The target is a leucine-rich repeat domain-containing protein from Parabacteroides faecis, possibly just one domain of it. Its binding site combines a short exposed strand with neighbouring loops rich in tyrosines and other hydrophobic residues.

Target sequence: MKNKNFLLSLMLAFLPLITWAHDFSAPNAEGKIIYYNITSEIEPYTVEVTYQGEEYYEFENRYTDTIIIPETVTYEGMTYDITGIGSEAFKYCQKATEIHIGNKVTAIGTDAFYRTYSLNTVTFGNSVASIGNYAFYDCTALNSITLPASLTTIGDQAFSYCIYNHRTTKTNQKYPSVNL

Starting minibinder, 70 residues long: QEVRKGEPLRPVPGAPPRTLTATREARNPEGRRVRVTQVLRPIAPNVFRLRETSSDDPRVSELLITLAPA

Folding the sequences together gives this model.
Amino acid sequence: MKNKNFLLSLMLAFLPLITWAHDFSAPNAEGKIIYYNITSEIEPYTVEVTYQGEEYYEFENRYTDTIIIPETVTYEGMTYDITGIGSEAFKYCQKATEIHIGNKVTAIGTDAFYRTYSLNTVTFGNSVASIGNYAFYDCTALNSITLPASLTTIGDQAFSYCIYNHRTTKTNQKYPSVNL
Amino acid sequence: QEVRKGEPLRPVPGAPPRTLTATREARNPEGRRVRVTQVLRPIAPNVFRLRETSSDDPRVSELLITLAPA
Repeated sequence: MKNKNFLLSLMLAFLPLITWAHDFSAPNAEGKIIYYNITSEIEPYTVEVTYQGEEYYEFENRYTDTIIIPETVTYEGMTYDITGIGSEAFKYCQKATEIHIGNKVTAIGTDAFYRTYSLNTVTFGNSVASIGNYAFYDCTALNSITLPASLTTIGDQAFSYCIYNHRTTKTNQKYPSVNL
Repeated sequence: QEVRKGEPLRPVPGAPPRTLTATREARNPEGRRVRVTQVLRPIAPNVFRLRETSSDDPRVSELLITLAPA
């Protein structure tokens, strides 16, 4: 066992004042603030979208209405590819209604949109390969979705309890135009 | 069952077994074991209705799934 890994484990156990805040935030083109964690500090520079604060539950209104995740973000002169939506990023964001995911996102994390109760529109970019466990769990306003051709894995109960009110849903309002 | 590691979600061509179902064990978000039943019914080319139930919850999920062109 390496001394480095053991020492790191001890430090994490005894550092209760470390803030788990996002690394930075920046507005998208529409002026909505998006919170990022850096996932690569060497080229290609990458980030993932995350929540505001130390814990996901601290800021319920961190994401509201329509959120467009761009392909890149620039911070302090560095341009990062946005390659992921992190675990719990939109968890409990009850006022978020639409999410539009950029073409460089490859992975959507565990619980990423867990109980985003007003979310009714999700568009995936063309690079999403994985959707984590419970990622859209209990998204009760989400009644239809178009899965991208890039998708190879869907986690446990990722879409459980979408379309919770199925008995009253009108098929011509939110579904694709198809011959039923 | 539409959730498969490494496989795209495509209809199986041929004779008309047009509805697929699977029942499996899973863990819910609270960590409890549940039995999940999924029924995937094709309703048009690349369009499916997913119905899902879990043994610990009386709610029924229904989701219209469209597969984007490759």

All structures here are predicted, and every effect on binding is computed from those models rather than measured. Residues numbered above 100 belong to the target, and the rest to the binder.

At the start, the binder's sixth strand pairs with the target backbone from Asn143 to Leu147. Binder Arg24 and Arg59 form salt bridges with target Asp156 and Asp138 respectively, while Pro29 rests among target tyrosines. Each round makes substitutions in the parent, meaning the best design so far, and is compared with it.

## Round 1

What does N28V+L63F do to the interaction with the target? It is predicted to loosen it greatly.

In the parent, Asn28 on the third strand makes a backbone hydrogen bond to target Tyr134, and Leu63 on the sixth nestles against Ile145, Phe159 and their neighbours. The variant cannot be placed reliably, so its contacts are unknown. Phenylalanine may be too bulky here, but either substitution could be responsible. Neither is kept.

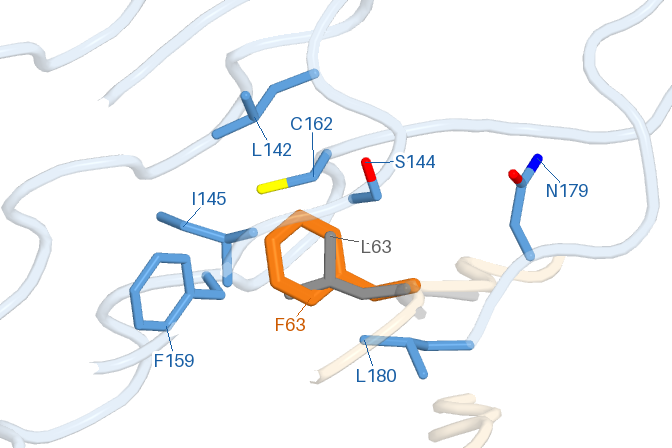
L63F is shown near target Leu142, Ile145 and Phe159, with the old side chain gray, the new one orange and target residues blue. Here and below, any dashes link polar atoms that lie close in one sampled model; a bond that most other predictions lack is treated as absent in the text.

## Round 2

What verdict would you give R59S+L64Y? Unfavourable, as predicted binding goes down.

Serine in the binder's loop gives up Arg59's salt bridge to Asp138 and its packing against Tyr161 and Tyr164. Tyr64 preserves the sixth strand's backbone pairing but lacks leucine's contact with Tyr175, and the binder shifts. Losing the long, charged arginine is a plausible cause. The parent stays.

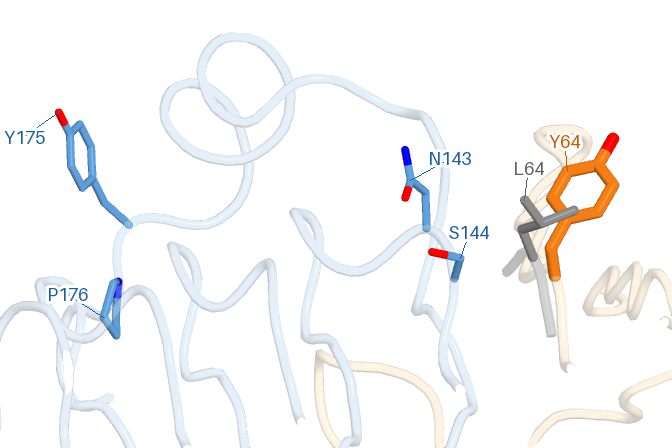
L64Y is shown with target Asn143, Ser144, Tyr175 and Pro176.

## Round 3

Is P11L+L63I a gain, a loss or a wash? It is a predicted gain.

On the second strand, Leu11 grazes target Leu147, where proline had no lasting contact. Ile63 stays against Ile145 and Phe159, trading Ile163 for Leu142 and Cys162. The binder shifts, and Arg27 adds a backbone hydrogen bond to Gln157. Isoleucine's branching may fit this hydrophobic patch better, though its effect is not isolated. Both substitutions are carried forward.

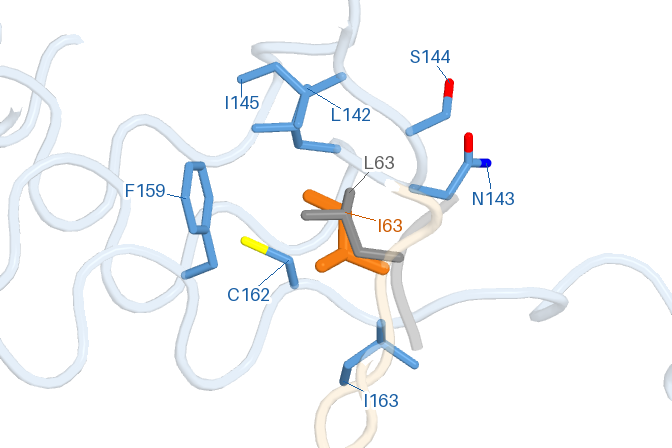
L63I is shown with target Leu142, Ile145, Phe159 and Cys162.

## Round 4

How does L11A+A70Y affect the interaction? It loosens it in the model.

Ala11 loses the light touch on Leu147, while Tyr70, at the binder's end, only brushes Ala149, as alanine did. The binder moves, but these marginal contacts do not explain the decline. Both substitutions are dropped.

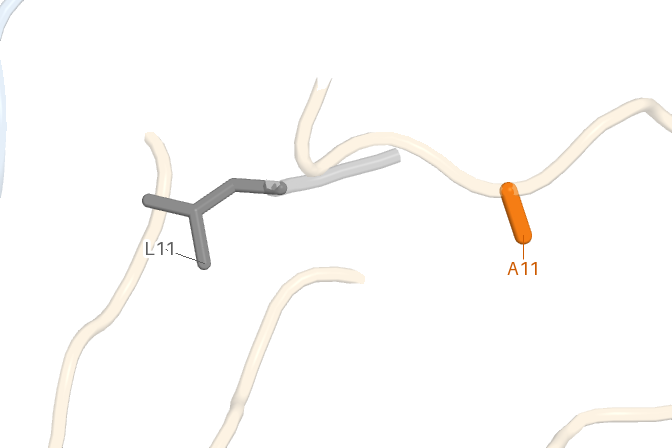
L11A is shown with the old binder laid onto the new pose and no target residue close enough to draw.

## Round 5

How would you judge R24Q+P29V? It is strongly unfavourable, with predicted binding far lower.

Neutral Gln24 on the third strand cannot keep arginine's salt bridge to Asp156. In the following loop, Val29 meets Tyr134 and Tyr137 but, unlike proline, misses Tyr114. The binder shifts, losing Val36's packing and backbone hydrogen bonds from Arg27 and Asn28. The charge, the rigid proline ring or both probably hold this region in place, and the parent retains them.

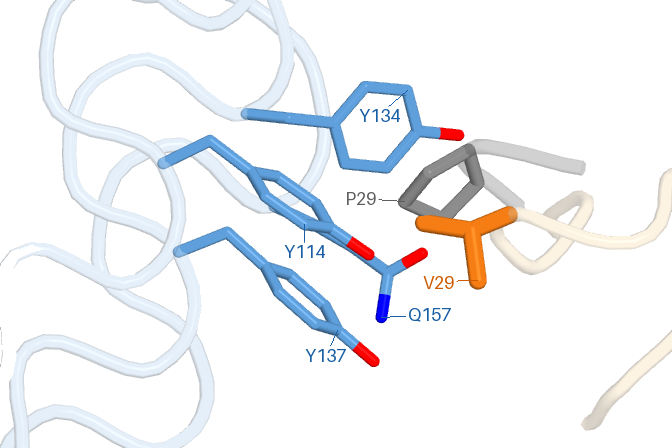
P29V is shown with target Tyr114, Tyr134, Tyr137 and Gln157.

## Round 6

Gain, loss or wash for K5F+E7D? The model gives a gain.

Lys5 on the first strand had no stable partner, whereas Phe5 lies against hydrophobic Ile154 and Phe159. Loop position 7 stays out of contact. As the binder resettles, Val3 reaches Leu151 and Ile154, and Arg4 pairs with the backbone of Thr152, although Asn28 loses its hydrogen bond. The aromatic ring plausibly draws the first strand onto the target. Both substitutions enter the parent.

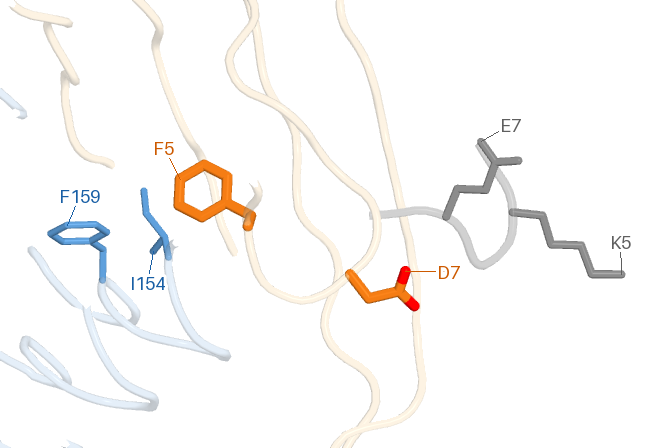
K5F+E7D is shown with target Ile154 and Phe159, the old binder laid onto the new pose.

## Round 7

What happens to the interaction with L9V+R27D? It is predicted to loosen.

Position 9, on the second strand, has no steady contact either way. Asp27 keeps arginine's backbone hydrogen bonds to Tyr134 and Gln157, while Glu52 elsewhere stops packing against Ser160. So small a change offers little explanation. The parent is unchanged.

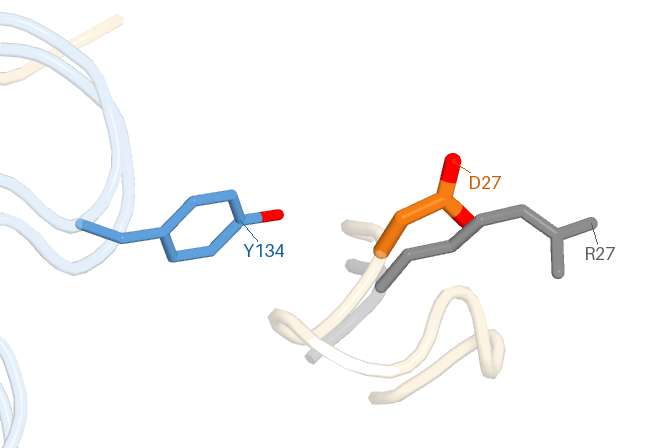
R27D is shown with target Tyr134.

## Round 8

What is your verdict on A26V+T53R? Neutral, with predicted binding about flat.

Val26 on the third strand presses against Asp156 and Gln157, which alanine hardly reached. On the fifth strand, Arg53 exchanges threonine's faint contact with Tyr161 for packing against Pro176 and Leu180. Other contacts form too, but the backbone hydrogen bonds from Gly6 to Ile154 and Arg27 to Gln157 disappear. Gains and losses may cancel, and the pair is not adopted.

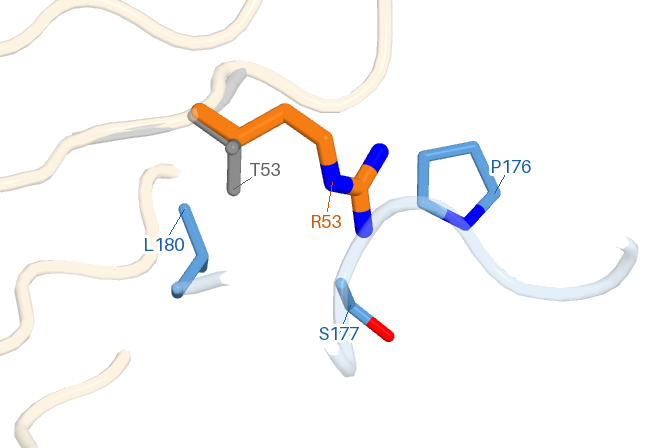
T53R is shown with target Pro176, Ser177 and Leu180, the old binder laid onto the new pose.

## Round 9

Would you call N28W+E52H a gain, a loss or a wash? It is a large predicted loss.

Asn28 only skimmed Tyr134 and Gln157, whereas Trp28 lies against Tyr137 and Tyr161. His52, on the fifth strand, keeps glutamate's hydrogen bond to Ser160. However, Pro29 parts from Tyr134, Val36 from Gln157 and Arg59 from Tyr161, suggesting that tryptophan crowds out established contacts. Neither substitution is kept.

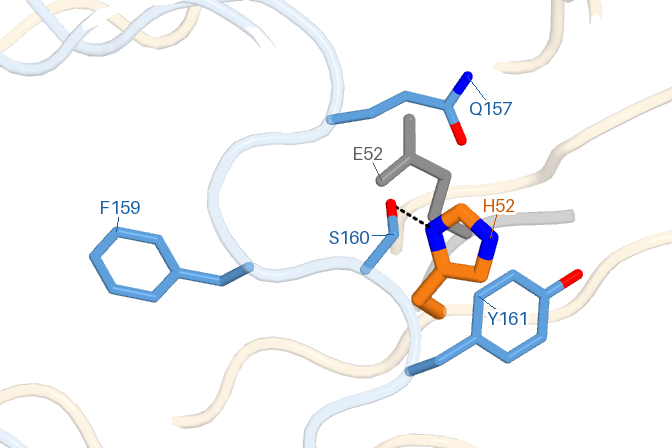
E52H is shown with target Gln157, Phe159, Ser160 and Tyr161.

## Round 10

What does A26V+R27D do to the interaction? Nothing notable, as the modelled interaction holds.

Val26 again sits more closely against Asp156 and Gln157, while Asp27 keeps the backbone bond to Tyr134 but not to Gln157. Asn28 regains its bond to Tyr134 and Gly6 loses its own to Ile154. This looks like another even trade, and the parent stays.

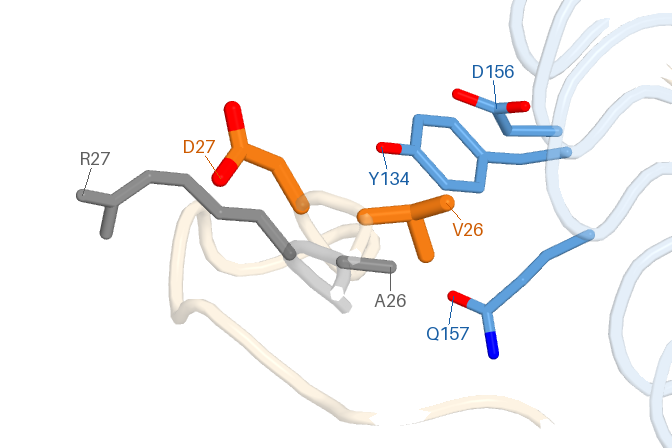
A26V+R27D is shown with target Tyr134, Asp156 and Gln157.

## Round 11

How would you rate P8G+A26V? Favourable, as predicted binding goes up.

Val26 makes the same closer contacts and Asn28 bonds to Tyr134, though Phe5 leaves Phe159 and Arg27 loses its bond to Gln157. This time Gly6 stays paired with Ile154. Position 8, on the second strand, has no steady contact before or after, but glycine's flexibility may let the binder accommodate valine without that sacrifice. Both substitutions join the parent.

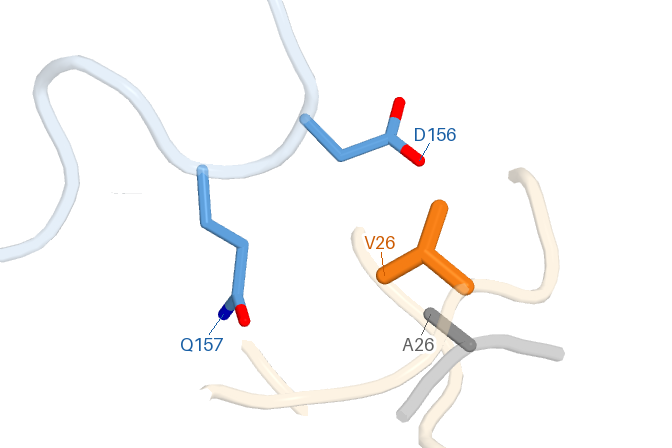
A26V is shown with target Asp156 and Gln157.

## Round 12

Does N28D+I63L bring a gain, a loss or a wash? The prediction is a loss.

Asp28 lacks asparagine's backbone hydrogen bond to Tyr134. Leu63 picks up Asn143 but lets go of Leu142 and Cys162. This agrees with round 3 in suggesting that isoleucine fits better, although a second substitution clouds both comparisons. The parent stands.

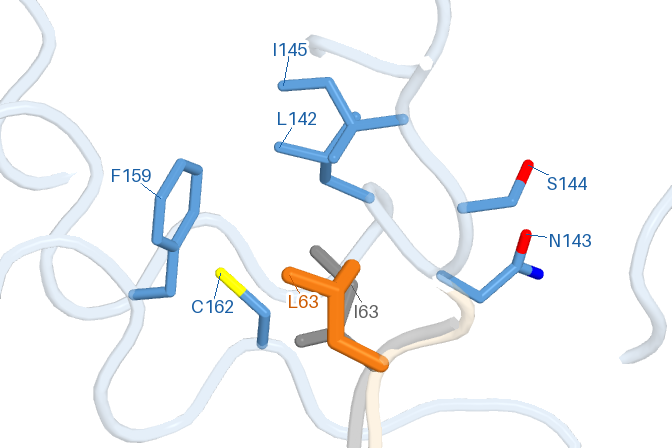
I63L is shown with target Leu142, Asn143, Ile145, Phe159 and Cys162.

## Round 13

How does the interaction respond to Q1S+V26I? It is predicted to hold about steady.

Ser1 drops glutamine's glancing contact with Ala149. Ile26 covers Asp156 and Gln157 as valine did, while Glu52 loses its packing against Ser160. The extra carbon appears to find nothing new, and neither substitution is retained.

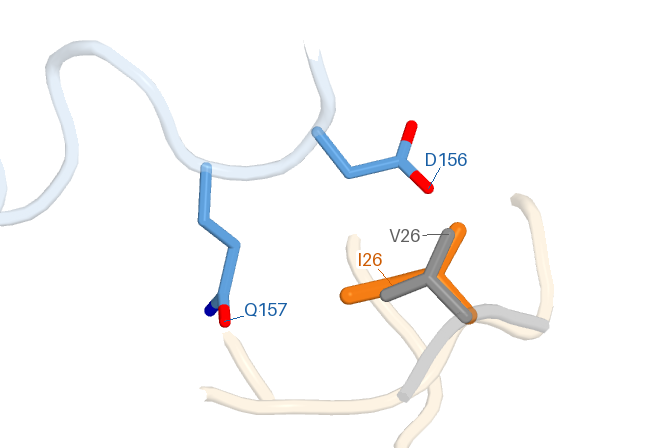
V26I is shown with target Asp156 and Gln157.

## Round 14

What verdict fits D57N+S61Q? Unfavourable, with computed binding going down.

In the loop, Asn57 rests on Tyr161 just as aspartate did. On the sixth strand, Gln61 still touches Tyr161 but loses serine's hydrogen bond to its backbone and the contact with Ser160. Neighbouring Glu62 also unpairs from Cys162. A short hydroxyl side chain probably suits this close approach better. The pair is discarded.

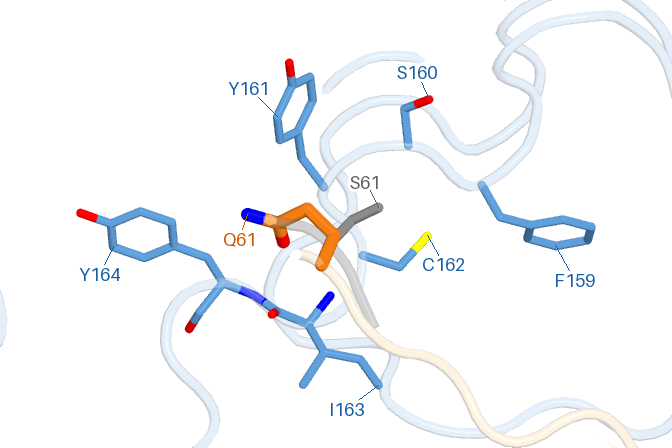
S61Q is shown with target Ser160, Tyr161 and Cys162.

## Round 15

Is F5V+E52T a gain, a loss or a wash? It is a large loss in the model.

Val5 still meets Ile154, but Thr52 scarcely reaches Ser160 and loses glutamate's hydrogen bond. Asn28's bond to Tyr134 also goes, while Arg4 gains contact with Thr153. Both new side chains are shorter, and either loss of reach could matter. The parent remains.

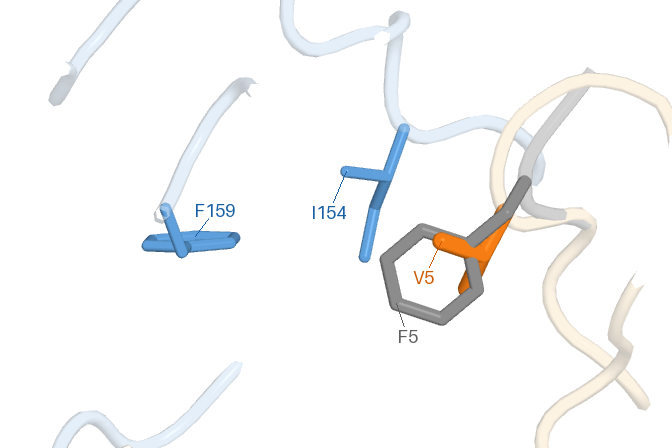
F5V is shown with target Ile154 and Phe159.

## Round 16

What does V34H+P69V do to the interaction? It is predicted to loosen it sharply.

His34, on the fourth strand, turns valine's slight contact with Gln157 into a hydrogen bond. Val69 in the tail brushes Ala149 as proline did. Glu62 loses its backbone pairing with Cys162, which may contribute, but the contacts do not explain so large a drop. Neither substitution is kept.

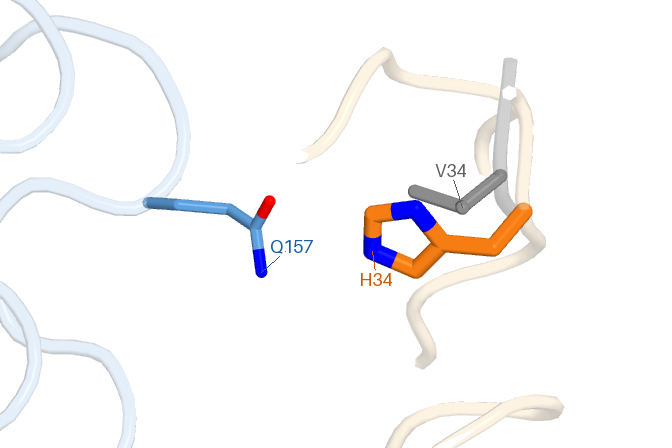
V34H is shown with target Gln157.

## What the predictions favour

The best design comes from round 11 and carries K5F+E7D+P8G+P11L+A26V+L63I. Its predicted binding is far better than the starting design's, and its interface is modelled with confidence.

Final sequence: QEVRFGDGLRLVPGAPPRTLTATREVRNPEGRRVRVTQVLRPIAPNVFRLRETSSDDPRVSEILITLAPA

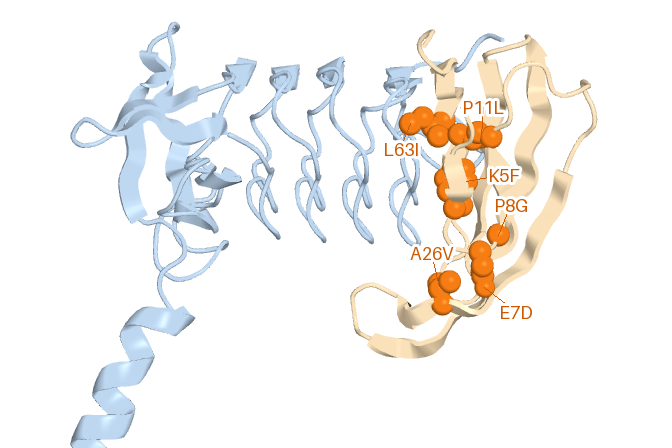
The whole final complex is shown with the target pale blue, the binder pale orange and side chains that differ from the start as orange spheres.

The predictions favour backbone pairing along two stretches of the binder. Glu62, Leu64, Thr66 and Ala68 pair with the target around Ile145 and Cys162, while Arg4 and Gly6 pair around Ile154. Hydrophobic side chains support both stretches, with Val3 and aromatic Phe5 against Ile154, branched Ile63 against Leu142 and Phe159, and Ile65 and Leu67 against Leu147.

Along the target's loops, the favoured binder has arginines at 24 and 59 facing aspartates, proline at 29 among tyrosines, and hydrogen bonds from Asn28, Glu52 and small Ser61. Valine or isoleucine suits position 26, though valine accompanies a predicted gain only alongside Gly8.

Since the substitutions come in pairs, these individual preferences are inferences. The predictions argue against bulky aromatics at 28 and 63, shortening 5 and 52 together, removing the salt bridges, and accepting a new side-chain contact at the cost of backbone pairing.